The target was a sigma-70-like protein from Kutzneria.

Target sequence: MRTSVQLRGEEEIGDRSYAVHVRMDTDLTVTVELEAQLPDGAVVAEGSFILPASDLVPAGELIEATLRGLATVRGGGKVSSRARPAPANAGTPWSAEQDDELRRLWTEGDQPIAELGRHFGRSRAAIKARLSHLGLDPDDPERGTQPRHDITKP

Starting binder sequence: NPPAIQLRIQIIIKKISDDEVEVTLILEAKLSDNVREMKTKVEVEKKGNSWEVKVRIYITMITDKGHLRRIEIEITVESEGDATPIVNIEIN

A model of the two together, with the target as the first chain:
């Protein structure tokens, strides 16, 4: 018997859409991913980290307390959302050629999702959603990353 | 501080025949007044000689700061062979 748990949280904060995805691997290692976007697809927050499952609550409390401390010092000033422009193809439909190229790059390459986003002019969230649509698991660490042994010889 | 959402989740998978399982979801929830909606979904799929059971719990709430928050919990249970598992999960 195998059991896995994933949690996804989403929250609208002002005009930003925040999303957090948490999954636990079989070795009790937890991956946390966060992204926030403006309505035009501009990314205003992103990050990921990995920690032991036993540290989820205390690490979360530390992160919250530290962030709250910074906000208190600045007097709650307005945060600029113009640090990163919207990806060029945000909101644009995927063509069949783009789908084929994404599938190939995912299964035959080792590019991080962030680089795939830059390649296609899409957010990391859009890349993950499209991979899932194509039947590929964006959270699979073995995503078909191909060893380069044939190039370097056995 | 007490958590706004406390869940105790029990999933019981009972083999009825070689081609059928019965899934019972027992959900005990202590929810704050800020929770507006909670929905559950159970999906069952036979994969060769094993079963995959997915339980999804969707929660919609308004935070203390007035933000709309949506939470999705997904539990996947893979049962191999003739096992009749009972899965217990507590979320605080």
């Amino acid at each position: 018997m195998r059991t896995s748990v994933q949690l996804r949280g989403e929250e609208e904060i002002g005009d930003r859409s925040y999303a957090v995805h948490v999954r636990m691997d079989t070795d009790l290692t937890v991956t946390v991913e966060l992204e926030a976007q403006l309505p035009d697809g501009a990314v205003v927050a992103e990050g990921s980290f990995i920690l032991p499952a036993s540290d989820l609550v205390p690490a979360g409390e530390l992160i919250e307390a530290t962030l709250r401390g910074l906000a208190t010092v600045r007097g709650g000033g307005k945060v600029s959302s113009r640090a990163r422009p919207a990806p060029a193809n945000a909101g644009t439909p995927w063509s069949a050629e783009q789908d084929d190229e994404l599938r190939r790059l995912w299964t035959e390459g080792d590019q991080p999702i962030a680089e795939l986003g830059r390649h296609f002019g899409r957010s990391r969230a859009a890349i993950k959603a499209r991979l899932s649509h194509l039947g590929l698991d964006p959270d699979d660490p073995e995503r078909g990353t191909q060893p380069r042994h044939d190039i370097t010889k056995p | 501080n007490p958590p706004a959402i406390q869940l105790r989740i029990q999933i019981i998978i009972k083999k009825i025949s070689d081609d059928e399982v019965e899934v019972t979801l027992i959900l005990e929830a202590k929810l704050s007044d800020n929770v507006r909606e909670m929905k559950t979904k159970v999906e069952v799929e036979k994969k060769g000689n094993s079963w995959e059971v997915k339980v999804r719990i969707y929660i919609t709430m308004i935070t203390d700061k007035g933000h709309l928050r949506r939470i999705e919990i997904e539990i996947t249970v893979e049962s191999e062979g003739d096992a009749t598992p009972i899965v217990n999960i507590e979320i605080n």

All structures and binding effects described here were predicted by computation, and none should be taken as an experimental finding.

## Candidate 1: H67Y and R69N

With H67Y and R69N, predicted binding deteriorated sharply relative to the starting design, the first incumbent. Both positions lay on the binder's fifth strand, which paired with a strand near the target's N-terminus. His67 had hydrogen-bonded to the target's Glu11 and rested against Glu11 and Ile13, while Arg69 had formed a salt bridge with Glu11. The candidate yielded no reliable bound structure. Disturbing the partners of this acidic residue was a plausible cause, although the two replacements could not be separated.

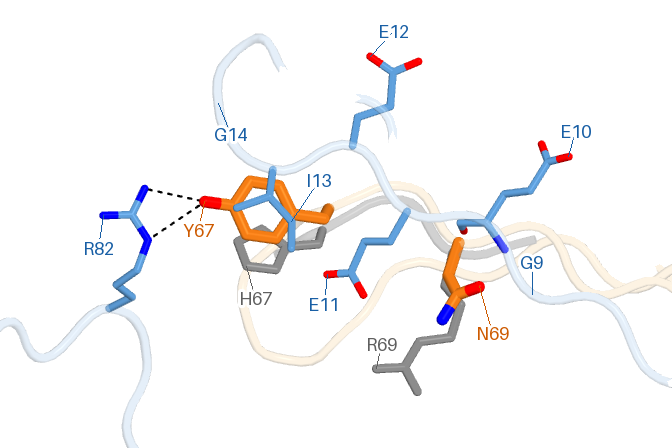
H67Y and R69N near the target's Glu11 and Ile13, with old side chains in gray, new ones in orange and target residues in blue. The close-ups each come from a single predicted structure, whose polar contacts are dashed; a bond that most other predictions lack is treated as absent in the text.

## Candidate 2: T63V and E78Q

Binding under T63V and E78Q was predicted to be impaired. On the fourth strand, Val63 grazed the target's Glu11 much as threonine had. On the fifth, Gln78 kept the backbone hydrogen bond to the target's Arg2 and added a further bond to that residue. However, the binder's His67 lost its hydrogen bond to Glu11, which may have outweighed the gain.

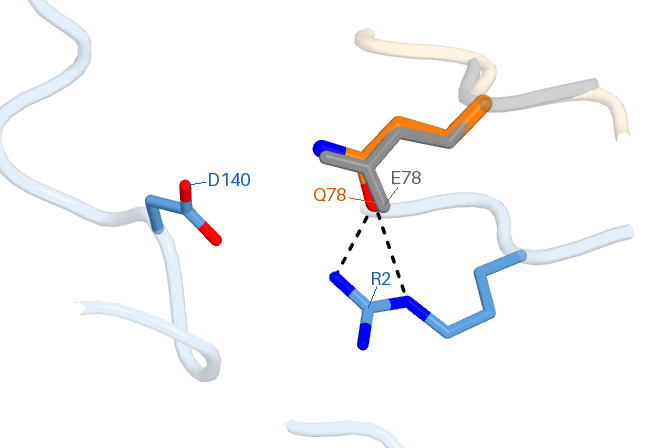
E78Q beside the target's Arg2 and Asp140, with the old binder laid onto the new pose.

## Candidate 3: H67I and I75F

The prediction for H67I and I75F was, in short, far worse. Isoleucine could not reproduce the hydrogen bond from His67 to the target's Glu11, and phenylalanine added bulk where Ile75 had lain against the target's Val5. No dependable pose emerged, so lost polarity and crowding both remained possible explanations.

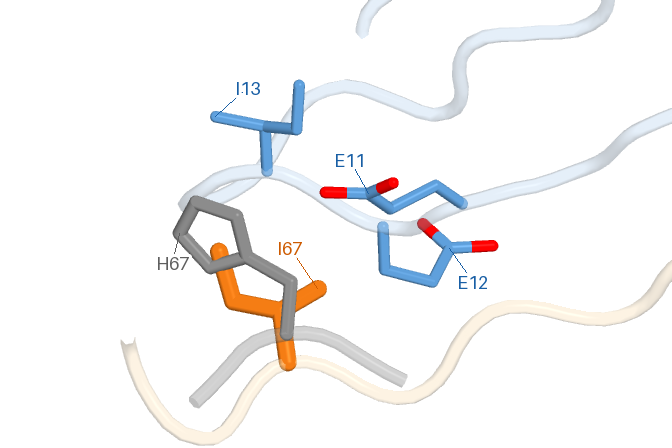
H67I beside the target's Glu11, Glu12 and Ile13.

## Candidate 4: P85V

What P85V did was strengthen predicted binding, and this candidate became the incumbent. Valine, on the sixth strand, met the target's Met1 as proline had. The binder's Ala83 gained contact with Met1, while its Val87 lost it. Valine generally suits a strand better than proline and may have helped this region settle around the methionine, though the contacts showed only a rearrangement.

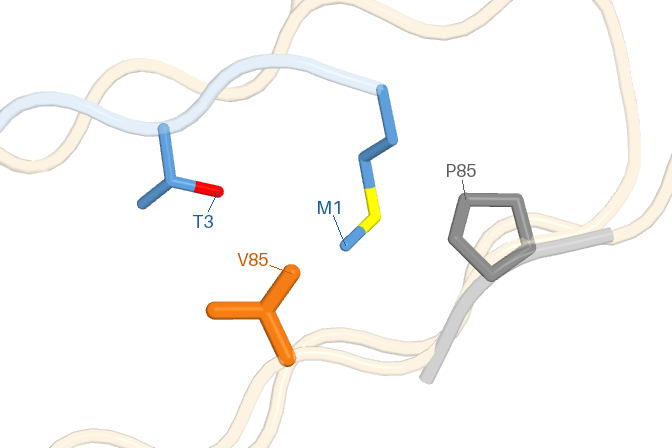
P85V beside the target's Met1 and Thr3, with the old binder laid onto the new pose.

## Candidate 5: R56K, E74Q and I75V

With R56K, E74Q and I75V, predicted binding persisted essentially unchanged. Neither arginine nor lysine at position 56, on the fourth strand, held a lasting target contact. Gln74 retained the backbone bond to the target's Gln6. The smaller Val75 still lay against the target's Val5, now joined by the binder's Val87. These conservative replacements were tolerated but not carried forward.

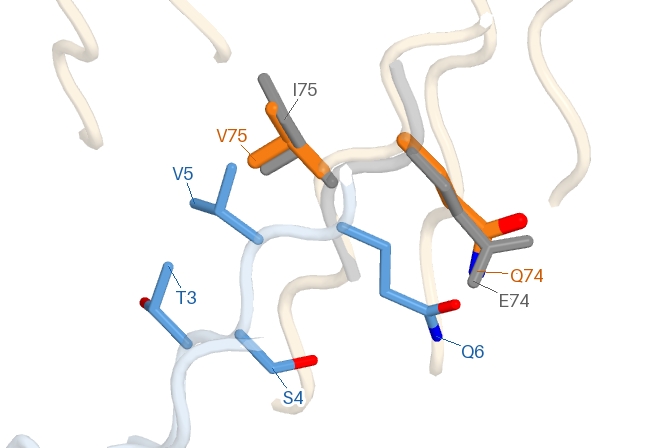
E74Q and I75V along the target's Thr3 to Gln6, with the old binder laid onto the new pose.

## Candidate 6: V87I and I91V

Predicted binding under V87I and I91V was preserved, and the incumbent stood. Both sixth-strand positions were peripheral. Ile87 brushed the target's Thr3 as well as Val5, whereas Val91 gave up a faint contact with the target's Leu7. The binder's Ala83 also lost its contact with Met1, at no evident net cost.

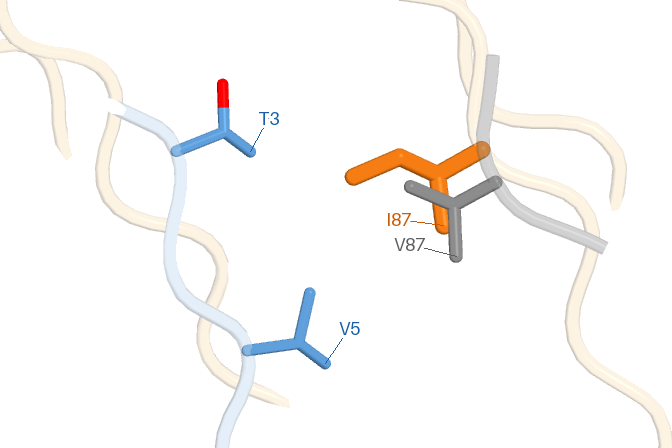
V87I beside the target's Thr3 and Val5.

## Candidate 7: R69M

In a word, the prediction for R69M was worse. Methionine lay against the target's Glu11 as arginine had, but its uncharged side chain could not form the salt bridge. The Ala83 contact with the target's Met1 also lapsed. Since the preceding candidate had tolerated that lapse, the missing ion pair was the likelier cause.

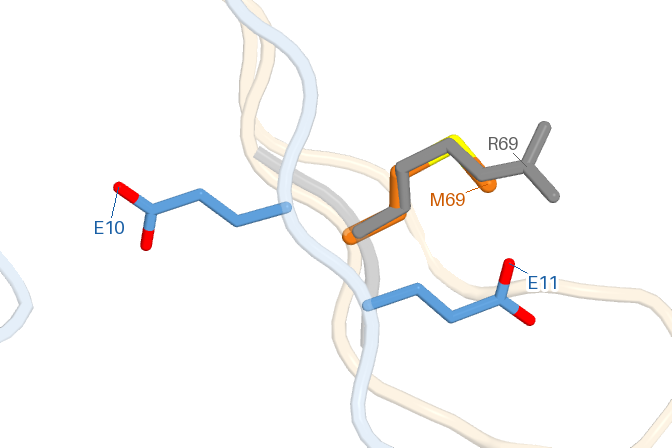
R69M beside the target's Glu10 and Glu11, with the old binder laid onto the new pose.

## Candidate 8: S79K

The effect of S79K was to reduce predicted binding. Ser79, on the fifth strand, had lightly touched the target's Met1. Lysine made no stable target contact, and the binder's Ala83 lost Met1 too. A long, charged side chain may have suited this nonpolar neighbourhood poorly, although such small contact changes did not fully explain the decline.

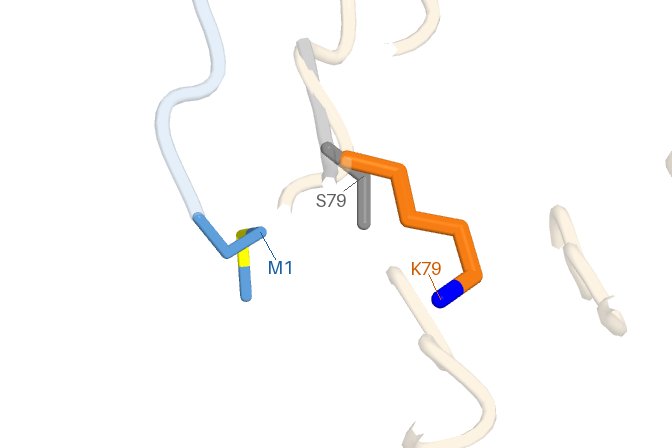
S79K near the target's Met1.

## Candidate 9: E72I and E74I

With E72I and E74I, predicted binding improved, giving a new incumbent. The fifth-strand backbone bonds, from position 72 to the target's Arg8 and from 74 to Gln6, survived, and Ile74 now also leaned against Arg8. Isoleucine favors strand geometry and can cover the aliphatic stem of an arginine.

The pose also shifted. The binder's Lys39 reached the target's Pro141, Lys41 hydrogen-bonded to Thr145, and Arg56 formed a salt bridge with Asp110. Removing two negative charges may have eased the approach to this acidic surface, but neither replacement could be credited alone.

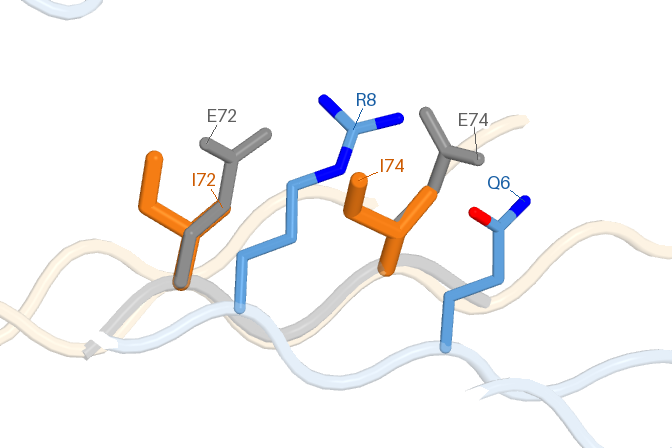
E72I and E74I beside the target's Gln6 and Arg8, with the old binder laid onto the new pose.

## Candidate 10: R69K

Binding under R69K was predicted to be impaired. Lysine kept the positive charge and still rested against the target's Glu11, yet the salt bridge disappeared and the pose moved. Together with R69M, this suggested that the site depended on the reach and hydrogen-bonding geometry of arginine's guanidinium group, beyond charge alone.

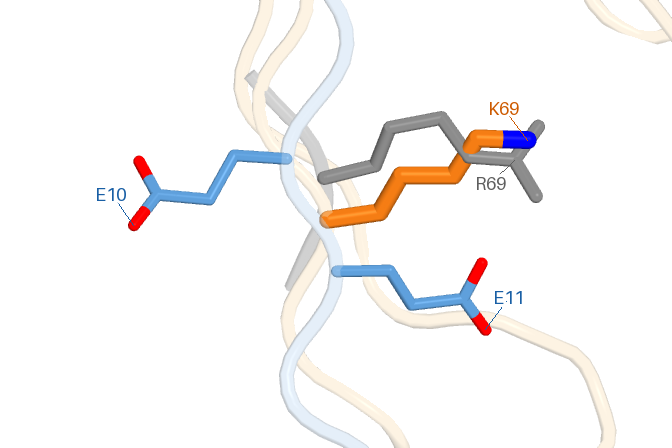
R69K beside the target's Glu10 and Glu11.

## Candidate 11: I72V

The predicted effect of I72V was, in a word, neutral, and isoleucine stayed. Valine maintained the backbone bond to the target's Arg8. The binder's Lys41 traded its hydrogen bond to Thr145 for contact with Pro141, and Ile74 gained contact with Gln6. Either β-branched side chain apparently sufficed at a position that bound through its main chain.

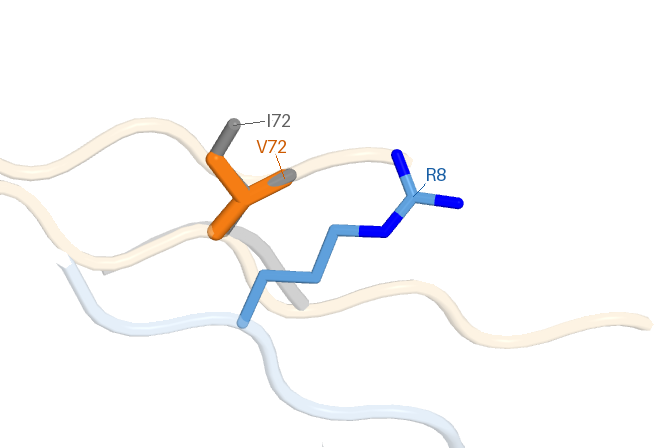
I72V beside the target's Arg8.

## Candidate 12: E78D

What E78D did was leave predicted binding about where it had been, so the incumbent remained. The shorter acid kept the backbone bond to the target's Arg2, an interaction that made little demand on side-chain length. The pose shifted and the binder's Lys39 left the target's Pro141 without apparent penalty.

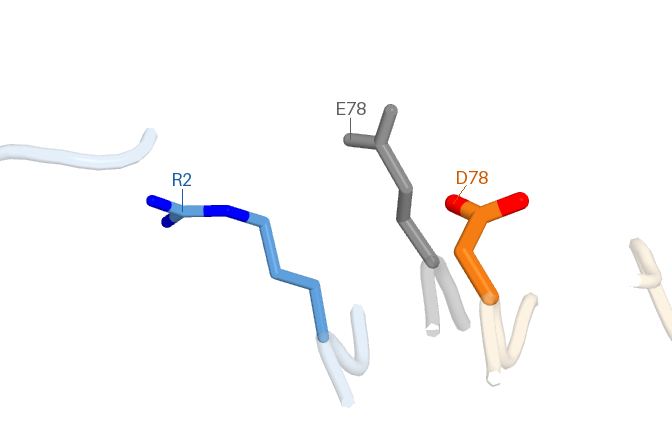
E78D beside the target's Arg2.

## Candidate 13: H67R, L68K and E78D

With H67R, L68K and E78D, predicted binding improved, and all three passed into the new incumbent. Arg67 kept histidine's contacts with the target's Glu11 and Ile13 and replaced the hydrogen bond to Glu11 with a salt bridge. Lys68 lost leucine's backbone bond to Glu12 and only skimmed Glu10 through Glu12, while Asp78 still paired with Arg2. Elsewhere, the binder's Arg70 gained a salt bridge to Glu10, Leu25 met His149, and Lys41 released Thr145.

Because E78D alone had been neutral, the gain probably came from added positive charge facing the target's run of glutamates. The shares of Arg67 and Lys68 remained unresolved.

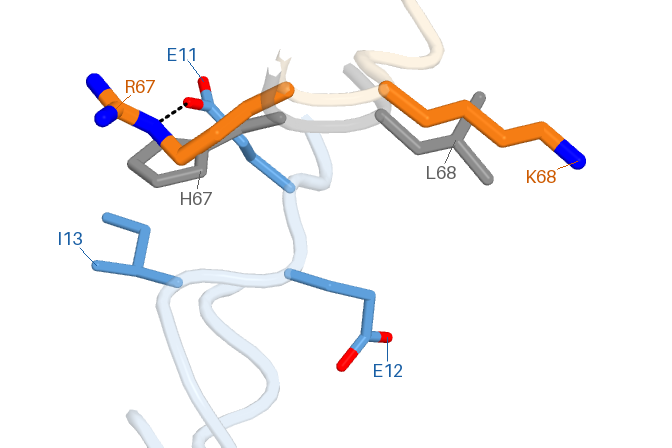
H67R and L68K beside the target's Glu11, Glu12 and Ile13.

## Candidate 14: K41F and I89Y

Predicted binding under K41F and I89Y was impaired. On the third strand, Phe41 lay against the target's Pro141, Glu142 and Pro147, where lysine had only grazed the first two. On the sixth, Tyr89 engaged the target's Leu7 in place of isoleucine's faint contact with Val5. The binder's Leu25 lost His149. The added aromatic contacts did not explain the decline, though removing a positive charge near Glu142 may have contributed.

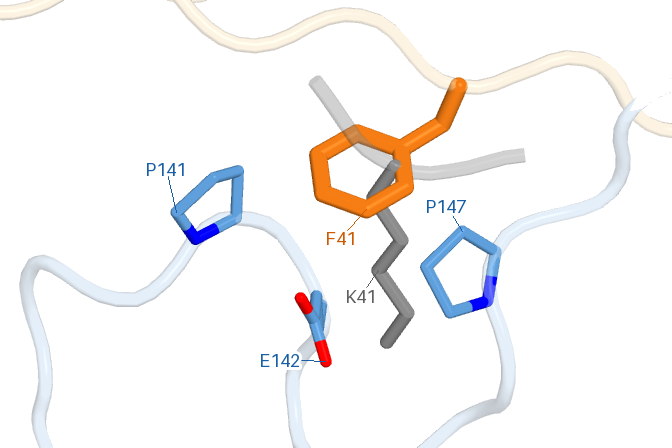
K41F beside the target's Pro141, Glu142 and Pro147.

## Candidate 15: V85P

In a word, the prediction for V85P was neutral, and valine was retained. The restored proline still met the target's Met1, although the Leu25 contact with the target's His149 and the Arg70 salt bridge to its Glu10 were lost. Valine's earlier advantage therefore seemed to depend on context, perhaps mattering less once the interface had grown elsewhere.

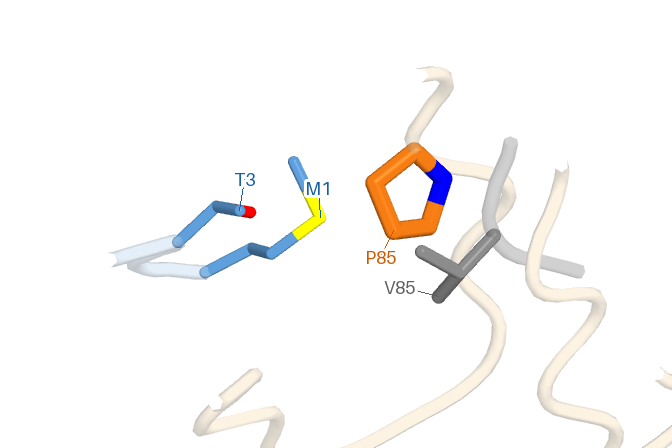
V85P beside the target's Met1 and Thr3.

## Candidate 16: A83S

A83S left predicted binding much as it was and was not adopted. Serine, on the sixth strand, sat against the target's Met1 as alanine had, suggesting that either small side chain fitted. The binder's Leu25 again parted from His149 without evident cost.

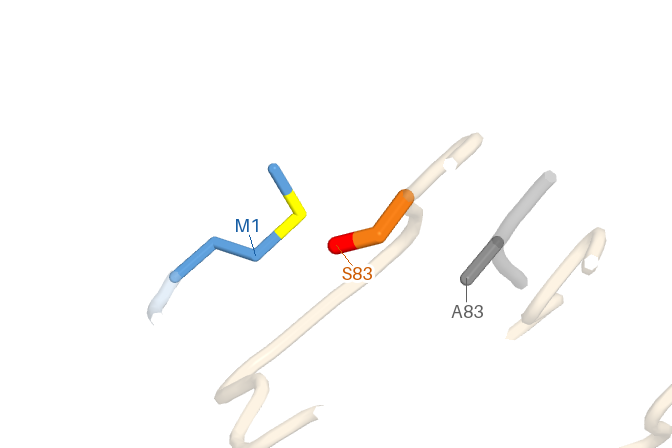
A83S beside the target's Met1.

## What the predictions favored

The best design was candidate 13, which carried H67R, L68K, E72I, E74I, E78D and P85V. It had a confidently modelled interface and was predicted to bind far better than the starting design.

Final binder sequence: NPPAIQLRIQIIIKKISDDEVEVTLILEAKLSDNVREMKTKVEVEKKGNSWEVKVRIYITMITDKGRKRRIIIIITVDSEGDATVIVNIEIN

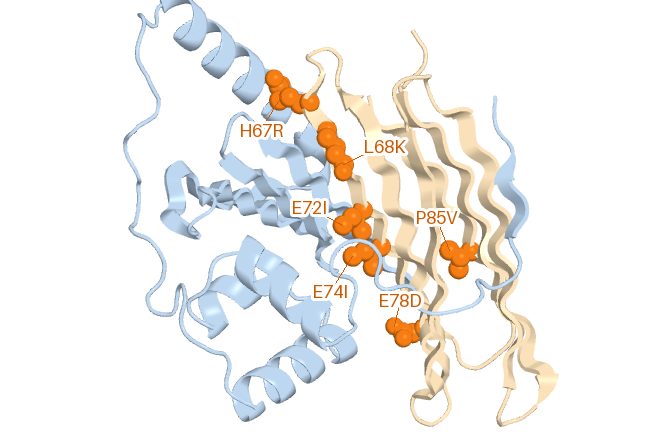
The final complex, with the target in pale blue, the binder in pale orange and side chains differing from the start as orange spheres.

The predictions favored a binder whose fifth strand paired with the target's N-terminal strand, through backbone bonds from positions 70, 72, 74, 76 and 78 to Glu10, Arg8, Gln6, Ser4 and Arg2. Isoleucines at 72 and 74 did better together than glutamates, valine also served at 72, and either acid served at 78. Modest aliphatic side chains covered the target's Val5 from positions 75 and 87, and its Met1 from 77, 83 and 85.

The target's acidic residues called for positive partners: Arg67 and Arg69 for Glu11, Arg70 for Glu10 and Asp139, and Lys54 and Arg56 for Asp110. Further contacts, not tested directly, joined the binder's Tyr58 to Pro141, Leu25 to His149, and Leu27 and Met38 to Ile151, with a backbone bond from Leu27 to Thr152.

The clearest change to avoid was replacing Arg69, even with lysine, and lysine at 79 was also disfavored. Tyrosine or isoleucine at 67, phenylalanine at 41 or 75, and tyrosine at 89 warranted caution, although each was tested only in combination.